Scientist: What is the target?

Colleague: A Bacteroidales bacterium protein containing a tRNA nuclease CdiA C-terminal domain, possibly represented here by just one domain. The site spans its N-terminal helix, a nearby strand and adjoining loops.

Scientist: The target sequence is MKNKSKQAIQTARRIYHYDEDEWERSYLSPRGDGFVVTQWERIEESKASKAERLKFEKEMRMCKVLADNGYAVEFLHGVQRPAGQTYDIRLDGIKTDLKCVSKGPGNIVKYVKKALNQQGCEAVVMEIPSHIPAYYDALAEARRKCDGRLFFYFSDETEVKEIKK

The starting binder, an 81-residue minibinder, is MRRRRSARKIFRAEKRAFLQEARDRGLSDEEFEELIEILDDFEELLLKYRIRYRRRGGPRRDFEMFMDFFRRIIRRFFAKR

Predicted structure:
């Protein structure tokens, strides 16, 4: 009871500690334990075209799902980093890529390897569109073949899960 | 001209309303003291971080997000009583 109110206050302290000249304070989770802050440059990037706006909206939706699970999410400008480091977010400080899986399970291992080996990510978060066994098999294969942290949630659910080794 | 709005004024009006609601509900002395601590913590955040009524306009403004979060936490406090 008191601990949950204190947690909510500390979450608010964290999000309001971010420099408003660099970050938009985009979202506070209803549970009071997670948030999204977004670099203004990422917001400006989203205004460049309809395609960039739709990409931003999809990724922001994923950020909010993570915040709703109690994560601190920093949503980053895609080209601000050194060349070859194109991670989308920091998730509790961890360089993380976001993948909304839409073309079946066959590409999951490839997506994860690209993120971890080429994009400078330490973690990948995947939205999974259905509960069929092939998705579970692909996630297990990604766990076996990759060293980074792997998170997923099903598009029809709210819980974000980590695949432990 | 009285066009200037104050985040402090708006917040303090809602703080007073929540304190009155607590009196109307007959909260115990311990519960009332707990509510005051929560309200004071939010007021401290408002003042320390100089959360302004208006930054970008529209529904994404810092003050509106702050007030929505504040109200949600206070409603949860009351819902448990």
């Amino acid at each position: 009871m008191k601990n949950k109110s204190k947690q909510a206050i500390q979450t608010a302290r964290r999000i309001y500690h971010y420099d408003e000249d660099e970050w938009e304070r985009s979202y506070l989770s209803p549970r009071g334990d997670g948030f999204v802050v977004t670099q203004w440059e990422r917001i400006e990037e989203s205004k460049a075209s309809k395609a960039e706006r739709l990409k931003f909206e999809k990724e922001m939706r994923m950020c909010k799902v993570l915040a709703d699970n109690g994560y601190a999410v920093e949503f980053l400008h895609g080209v601000q980093r050194p060349a070859g480091q194109t991670y989308d977010i920091r998730l509790d400080g961890i360089k993380t890529d976001l993948k909304c899986v839409s073309k079946g399970p066959g590409n999951i291992v490839k997506y994860v390897k690209k993120a971890l080996n080429q994009q400078g990510c330490e973690a990948v978060v995947m939205e999974i569109p259905s509960h069929i066994p092939a998705y579970y098999d692909a996630l297990a294969e990604a766990r076996r073949k990759c060293d980074g942290r792997l998170f997923f949630y099903f598009s029809d659910e709210t819980e974000v899960k980590e695949i432990k080794k | 001209m009285r066009r200037r709005r104050s985040a402090r004024k708006i917040f303090r009006a809602e703080k007073r309303a929540f304190l009155q609601e607590a009196r109307d509900r007959g909260l115990s002395d311990e519960e009332f003291e707990e509510l005051i601590e929560i309200l004071d913590d939010f007021e401290e955040l408002l003042l320390k971080y100089r959360i302004r009524y208006r930054r970008r306009g529209g529904p994404r403004r810092d003050f509106e997000m702050f007030m929505d979060f504040f109200r949600r936490i206070i409603r949860r406090f009351f819902a448990k009583r």

How do they meet?

Colleague: Mainly through the binder's second and third helices. All structures and outcomes here are computed predictions, with nothing measured in a lab.

Scientist: What happens with M65W, in the binder's third helix?

Colleague: Predicted binding is much weaker. M65 rests against target R25, Y27 and L28, whereas the variant cannot be placed with confidence. Tryptophan's rigid double ring is probably too bulky there.

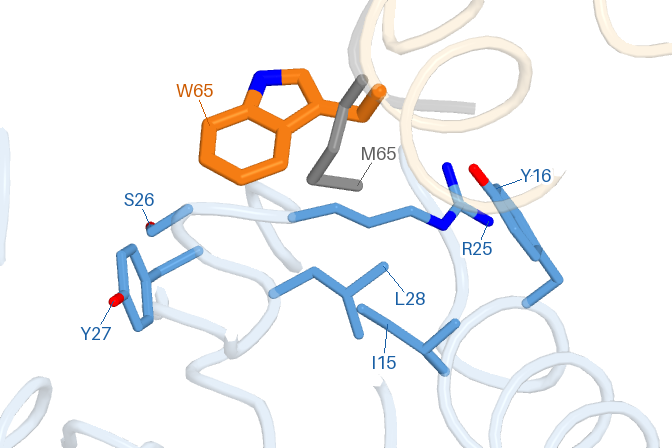
M65W near target Y16, R25, Y27 and L28, with the old side chain gray, the new one orange and target residues blue. The close-ups each come from a single predicted structure, whose polar contacts are dashed; some don't hold up in repeat predictions, and the text doesn't count them.

Scientist: And R56D, in the loop between those helices?

Colleague: It is predicted to be neutral. The arginine lies against target W40, while aspartate makes no lasting contact. Elsewhere, binder L45 picks up target I9. The W40 contact seems dispensable, and the parent sequence stays.

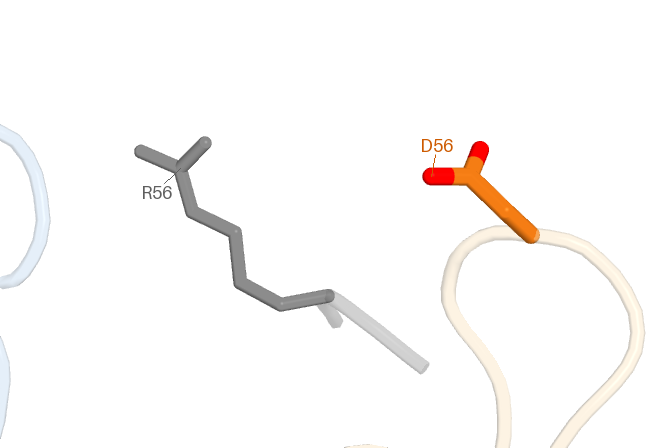
R56D, with the old binder laid onto the new pose and no target residue close enough to draw.

Scientist: How about M65L?

Colleague: Predicted affinity rises, so this becomes the parent sequence. Leucine keeps methionine's contacts with target R25, Y27 and L28, although binder E44 loses its salt bridge to target R13. The contacts alone don't explain the gain; a less flexible hydrophobic side chain may fill the same space at lower entropic cost.

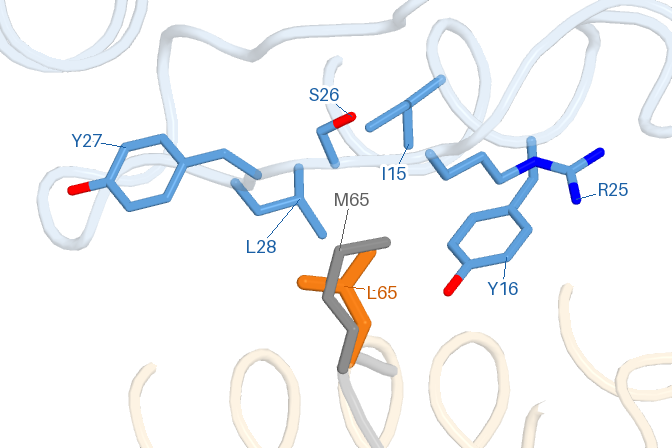
M65L beside target Y16, R25, Y27 and L28.

Scientist: Further along that helix, what does R72L do?

Colleague: Predicted binding is essentially unchanged, and R72 is kept. Both side chains lean on target P30, which suggests that the contact relies on their carbon atoms and needs no charge.

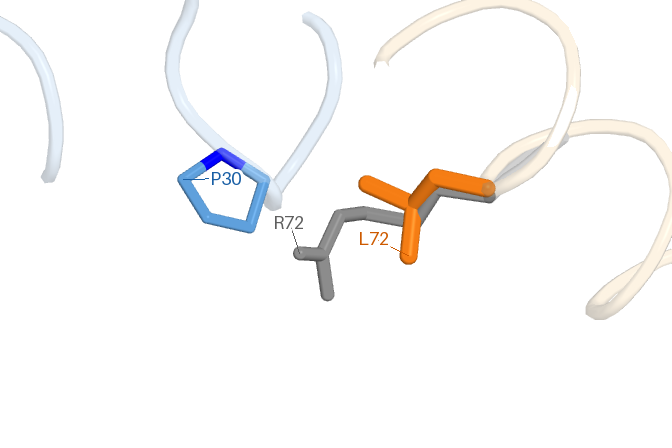
R72L beside target P30.

Scientist: What about D62M?

Colleague: The modelled interface deteriorates sharply. Binder D62 touches target Y16, makes a backbone hydrogen bond with it, and forms a salt bridge with target R25, despite the like charge of target E20 nearby. Methionine yields no reliable pose, plausibly because it cannot pair with that arginine.

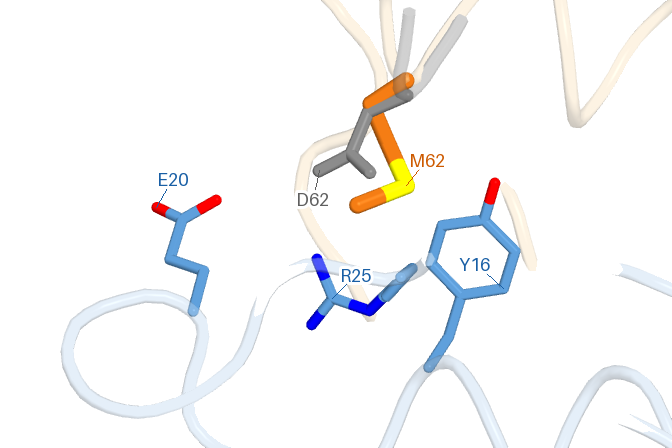
D62M laid onto the earlier design's pose, near target Y16, E20 and R25.

Scientist: In the second helix, how does F42S fare?

Colleague: It is predicted to be strongly deleterious. The phenylalanine covers target I9, and with serine the binder's placement becomes uncertain. A small polar group probably leaves a hydrophobic gap, and may also loosen the binder's own helix packing.

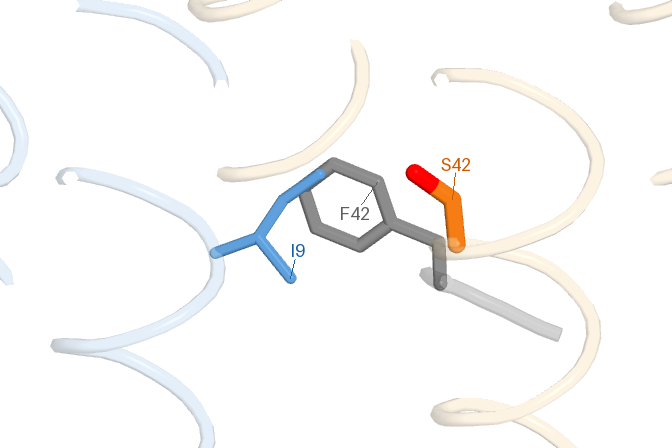
F42S beside target I9.

Scientist: What does D62S give?

Colleague: Much weaker predicted binding. Serine retains the backbone hydrogen bond with target Y16 but loses the packing against it, and the salt bridge to target R25 becomes an ordinary hydrogen bond. A neutral hydroxyl appears to be a poor substitute for the carboxylate.

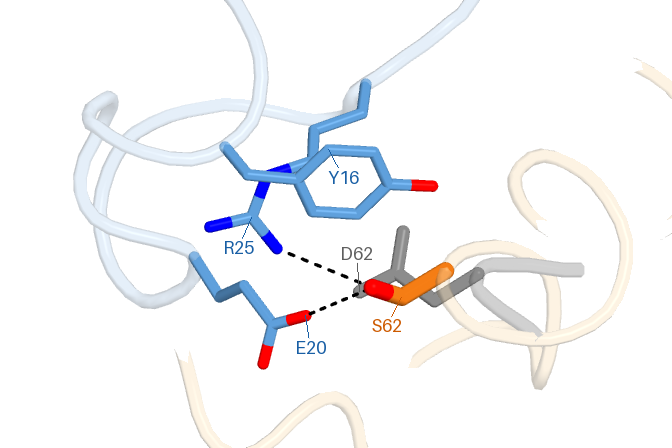
D62S among target Y16, E20 and R25.

Scientist: And I73V, in the third helix?

Colleague: That variant is inferior by the score. Isoleucine sits against target A8, but valine, one carbon smaller, only grazes it. Because alanine projects so little, the binder presumably has to supply the reach.

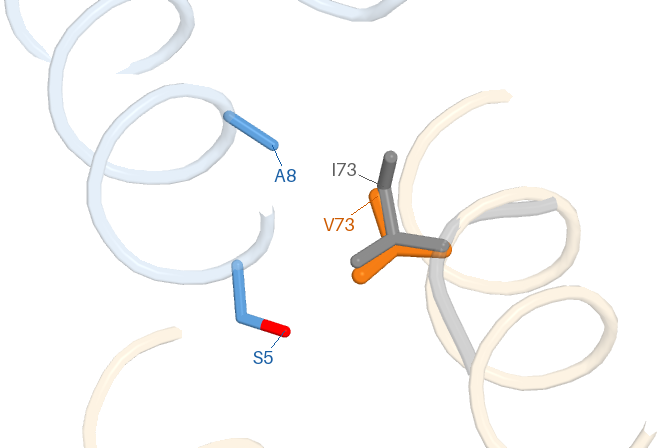
I73V near target S5 and A8.

Scientist: What comes of L45I, in the second helix?

Colleague: The modelled interface improves greatly, and the substitution joins M65L in the parent sequence. Leucine touches target I9, A12 and R13; isoleucine trades I9 for Y16. Binder D41 and E44 also both gain salt bridges to target R13. Moving the branch closer to the backbone may seat the helix so that packing and charge pairing work together.

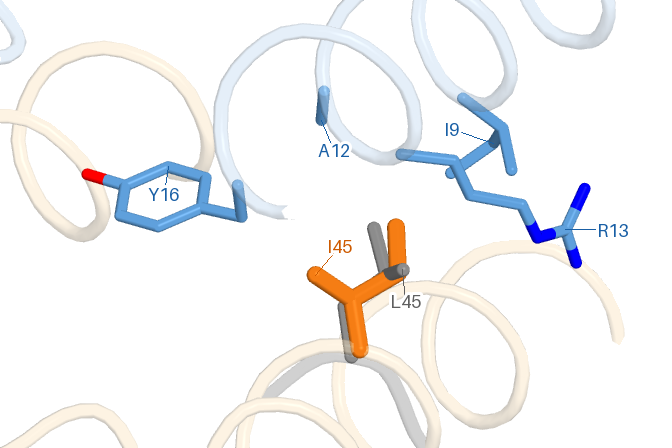
L45I among target I9, A12, R13 and Y16.

Scientist: One turn further on, what about Y49L?

Colleague: Predicted affinity falls. Tyrosine spans target Y16 and H17, while leucine reaches only Y16, and binder I51 loses its own contact with Y16. A broad aromatic face seems better suited to those two rings, so Y49 stays.

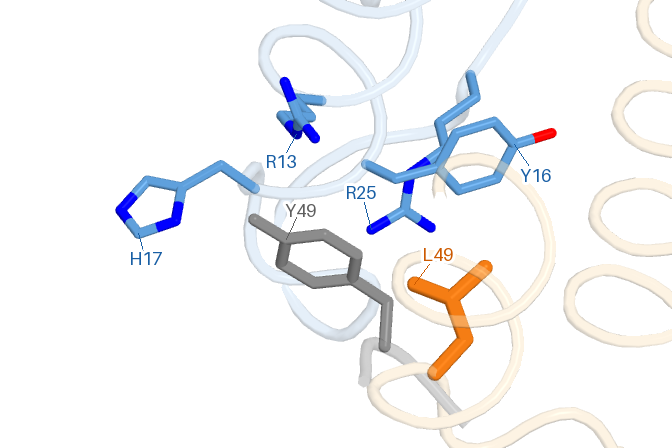
Y49L near target R13, Y16, H17 and R25.

Scientist: In the loop, what does G58R do?

Colleague: It is predicted to be neutral and is not carried forward. Glycine has no stable contact with the target; arginine reaches target W40, while binder K80 lets go of target M1. As with R56D, touching W40 appears to matter little.

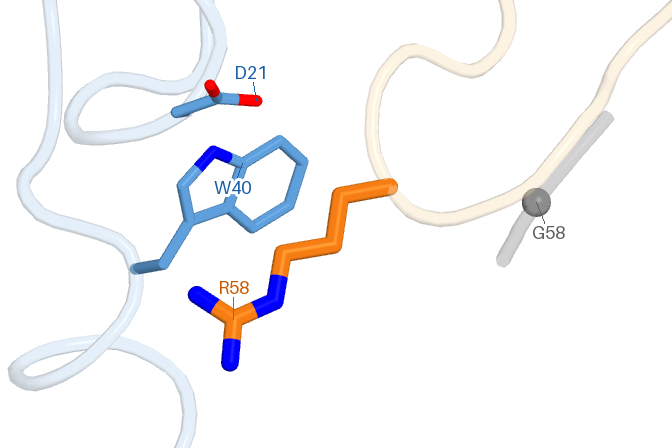
G58R near target D21 and W40, with the old binder laid onto the new pose.

Scientist: How does L65I compare?

Colleague: It is far inferior by the score. Of leucine's partners, target R25, Y27 and L28, isoleucine keeps only L28, and binder K80 loses target M1. Branching next to the backbone probably puts the bulk where it cannot cover the strand. The same swap is predicted to help at binder position 45, so the choice between these isomers depends on local shape.

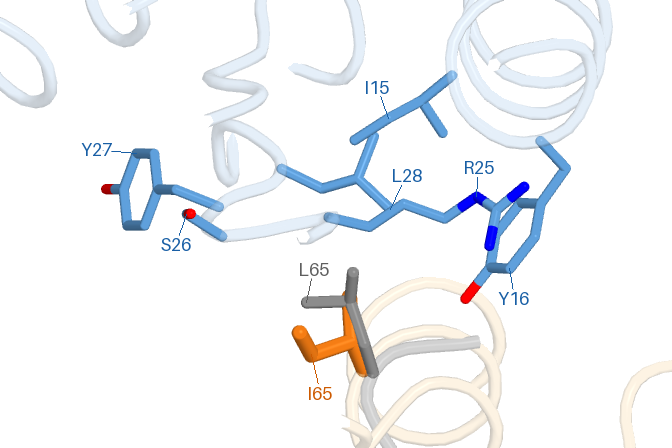
L65I beside target Y16, R25, Y27 and L28.

Scientist: And D62Q?

Colleague: Predicted affinity drops steeply. Glutamine keeps the backbone hydrogen bond with target Y16, and both touches and hydrogen-bonds to target R25. Aspartate's salt bridge and its packing on Y16 are gone, however, and the longer, uncharged amide apparently cannot make up for them.

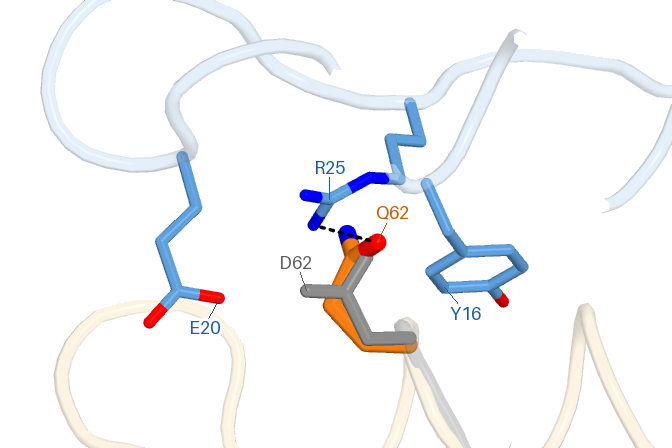
D62Q among target Y16, E20 and R25.

Scientist: What happens with D62T?

Colleague: Predicted binding is far weaker. Threonine preserves both the packing and the backbone hydrogen bond with target Y16, but offers target R25 a hydrogen bond in place of the salt bridge. Binder L65 also loses target Y27. All four replacements at 62 remove the negative charge, making that the likeliest shared cause.

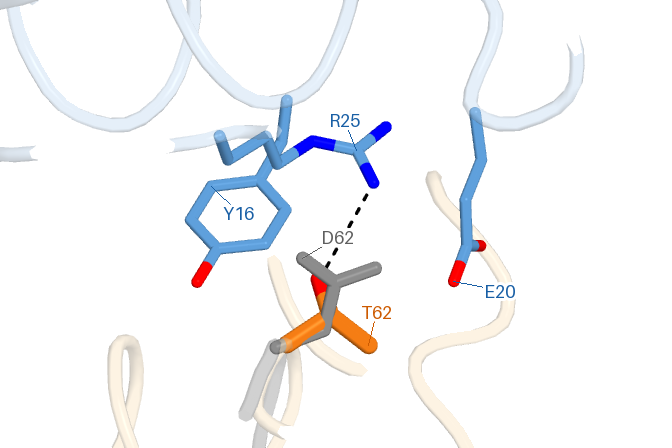
D62T among target Y16, E20 and R25.

Scientist: What about F69R, in the third helix?

Colleague: It is predicted to be highly deleterious. Phenylalanine nestles among target A8, A12, L28 and G32, while the arginine variant has no trustworthy pose. Burying a charge in that nonpolar hollow, without the ring to fill it, is probably costly.

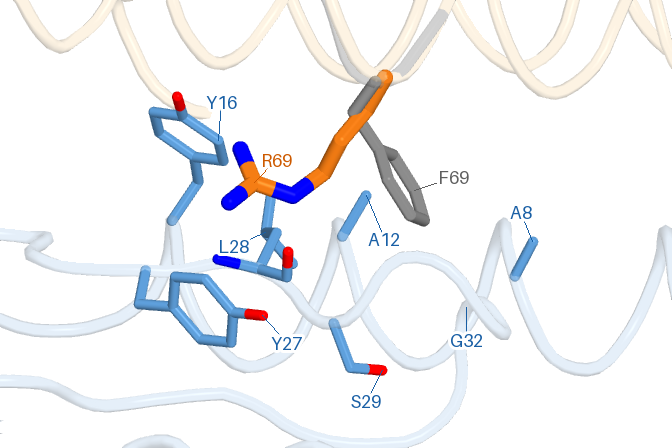
F69R laid onto the earlier design's pose, near target A8, A12, L28 and G32.

Scientist: Which design comes out best overall?

Colleague: The one carrying L45I+M65L, with much stronger predicted binding than the start and a confidently modelled interface.

Its sequence is MRRRRSARKIFRAEKRAFLQEARDRGLSDEEFEELIEILDDFEEILLKYRIRYRRRGGPRRDFELFMDFFRRIIRRFFAKR

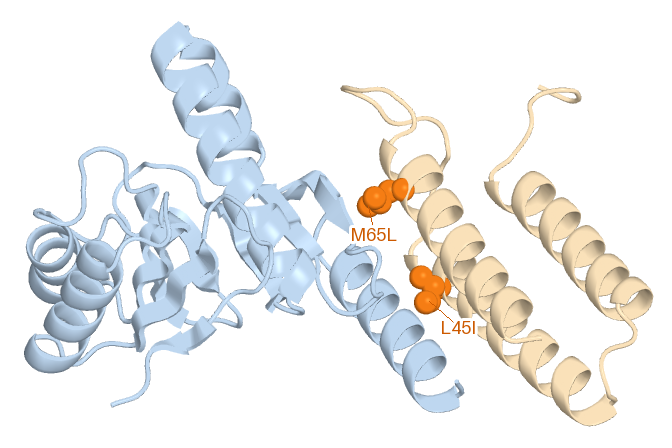
The final complex, with the target pale blue, the binder pale orange and side chains that differ from the start as orange spheres.

Scientist: So what does this target want from a binder?

Colleague: The predictions favor closely fitted hydrophobic side chains flanked by charge pairs. On the binder's second helix, that means F42 against target I9, isoleucine at 45 against A12, R13 and Y16, and aromatic Y49 across Y16 and H17. Binder D41 and E44 pair with target R13, though neither is tested by substitution.

On the third helix, they favor aspartate at 62 for target R25, leucine at 65 over R25, Y27 and L28, F69 in the hollow between the target's helix and L28, and I73 reaching target A8. Binder positions 56, 58 and 72 tolerate the substitutions tried. The changes to avoid are removing the charge at 62, putting tryptophan or isoleucine at 65, burying a charge at 69, and shrinking the side chains at 42, 49 or 73.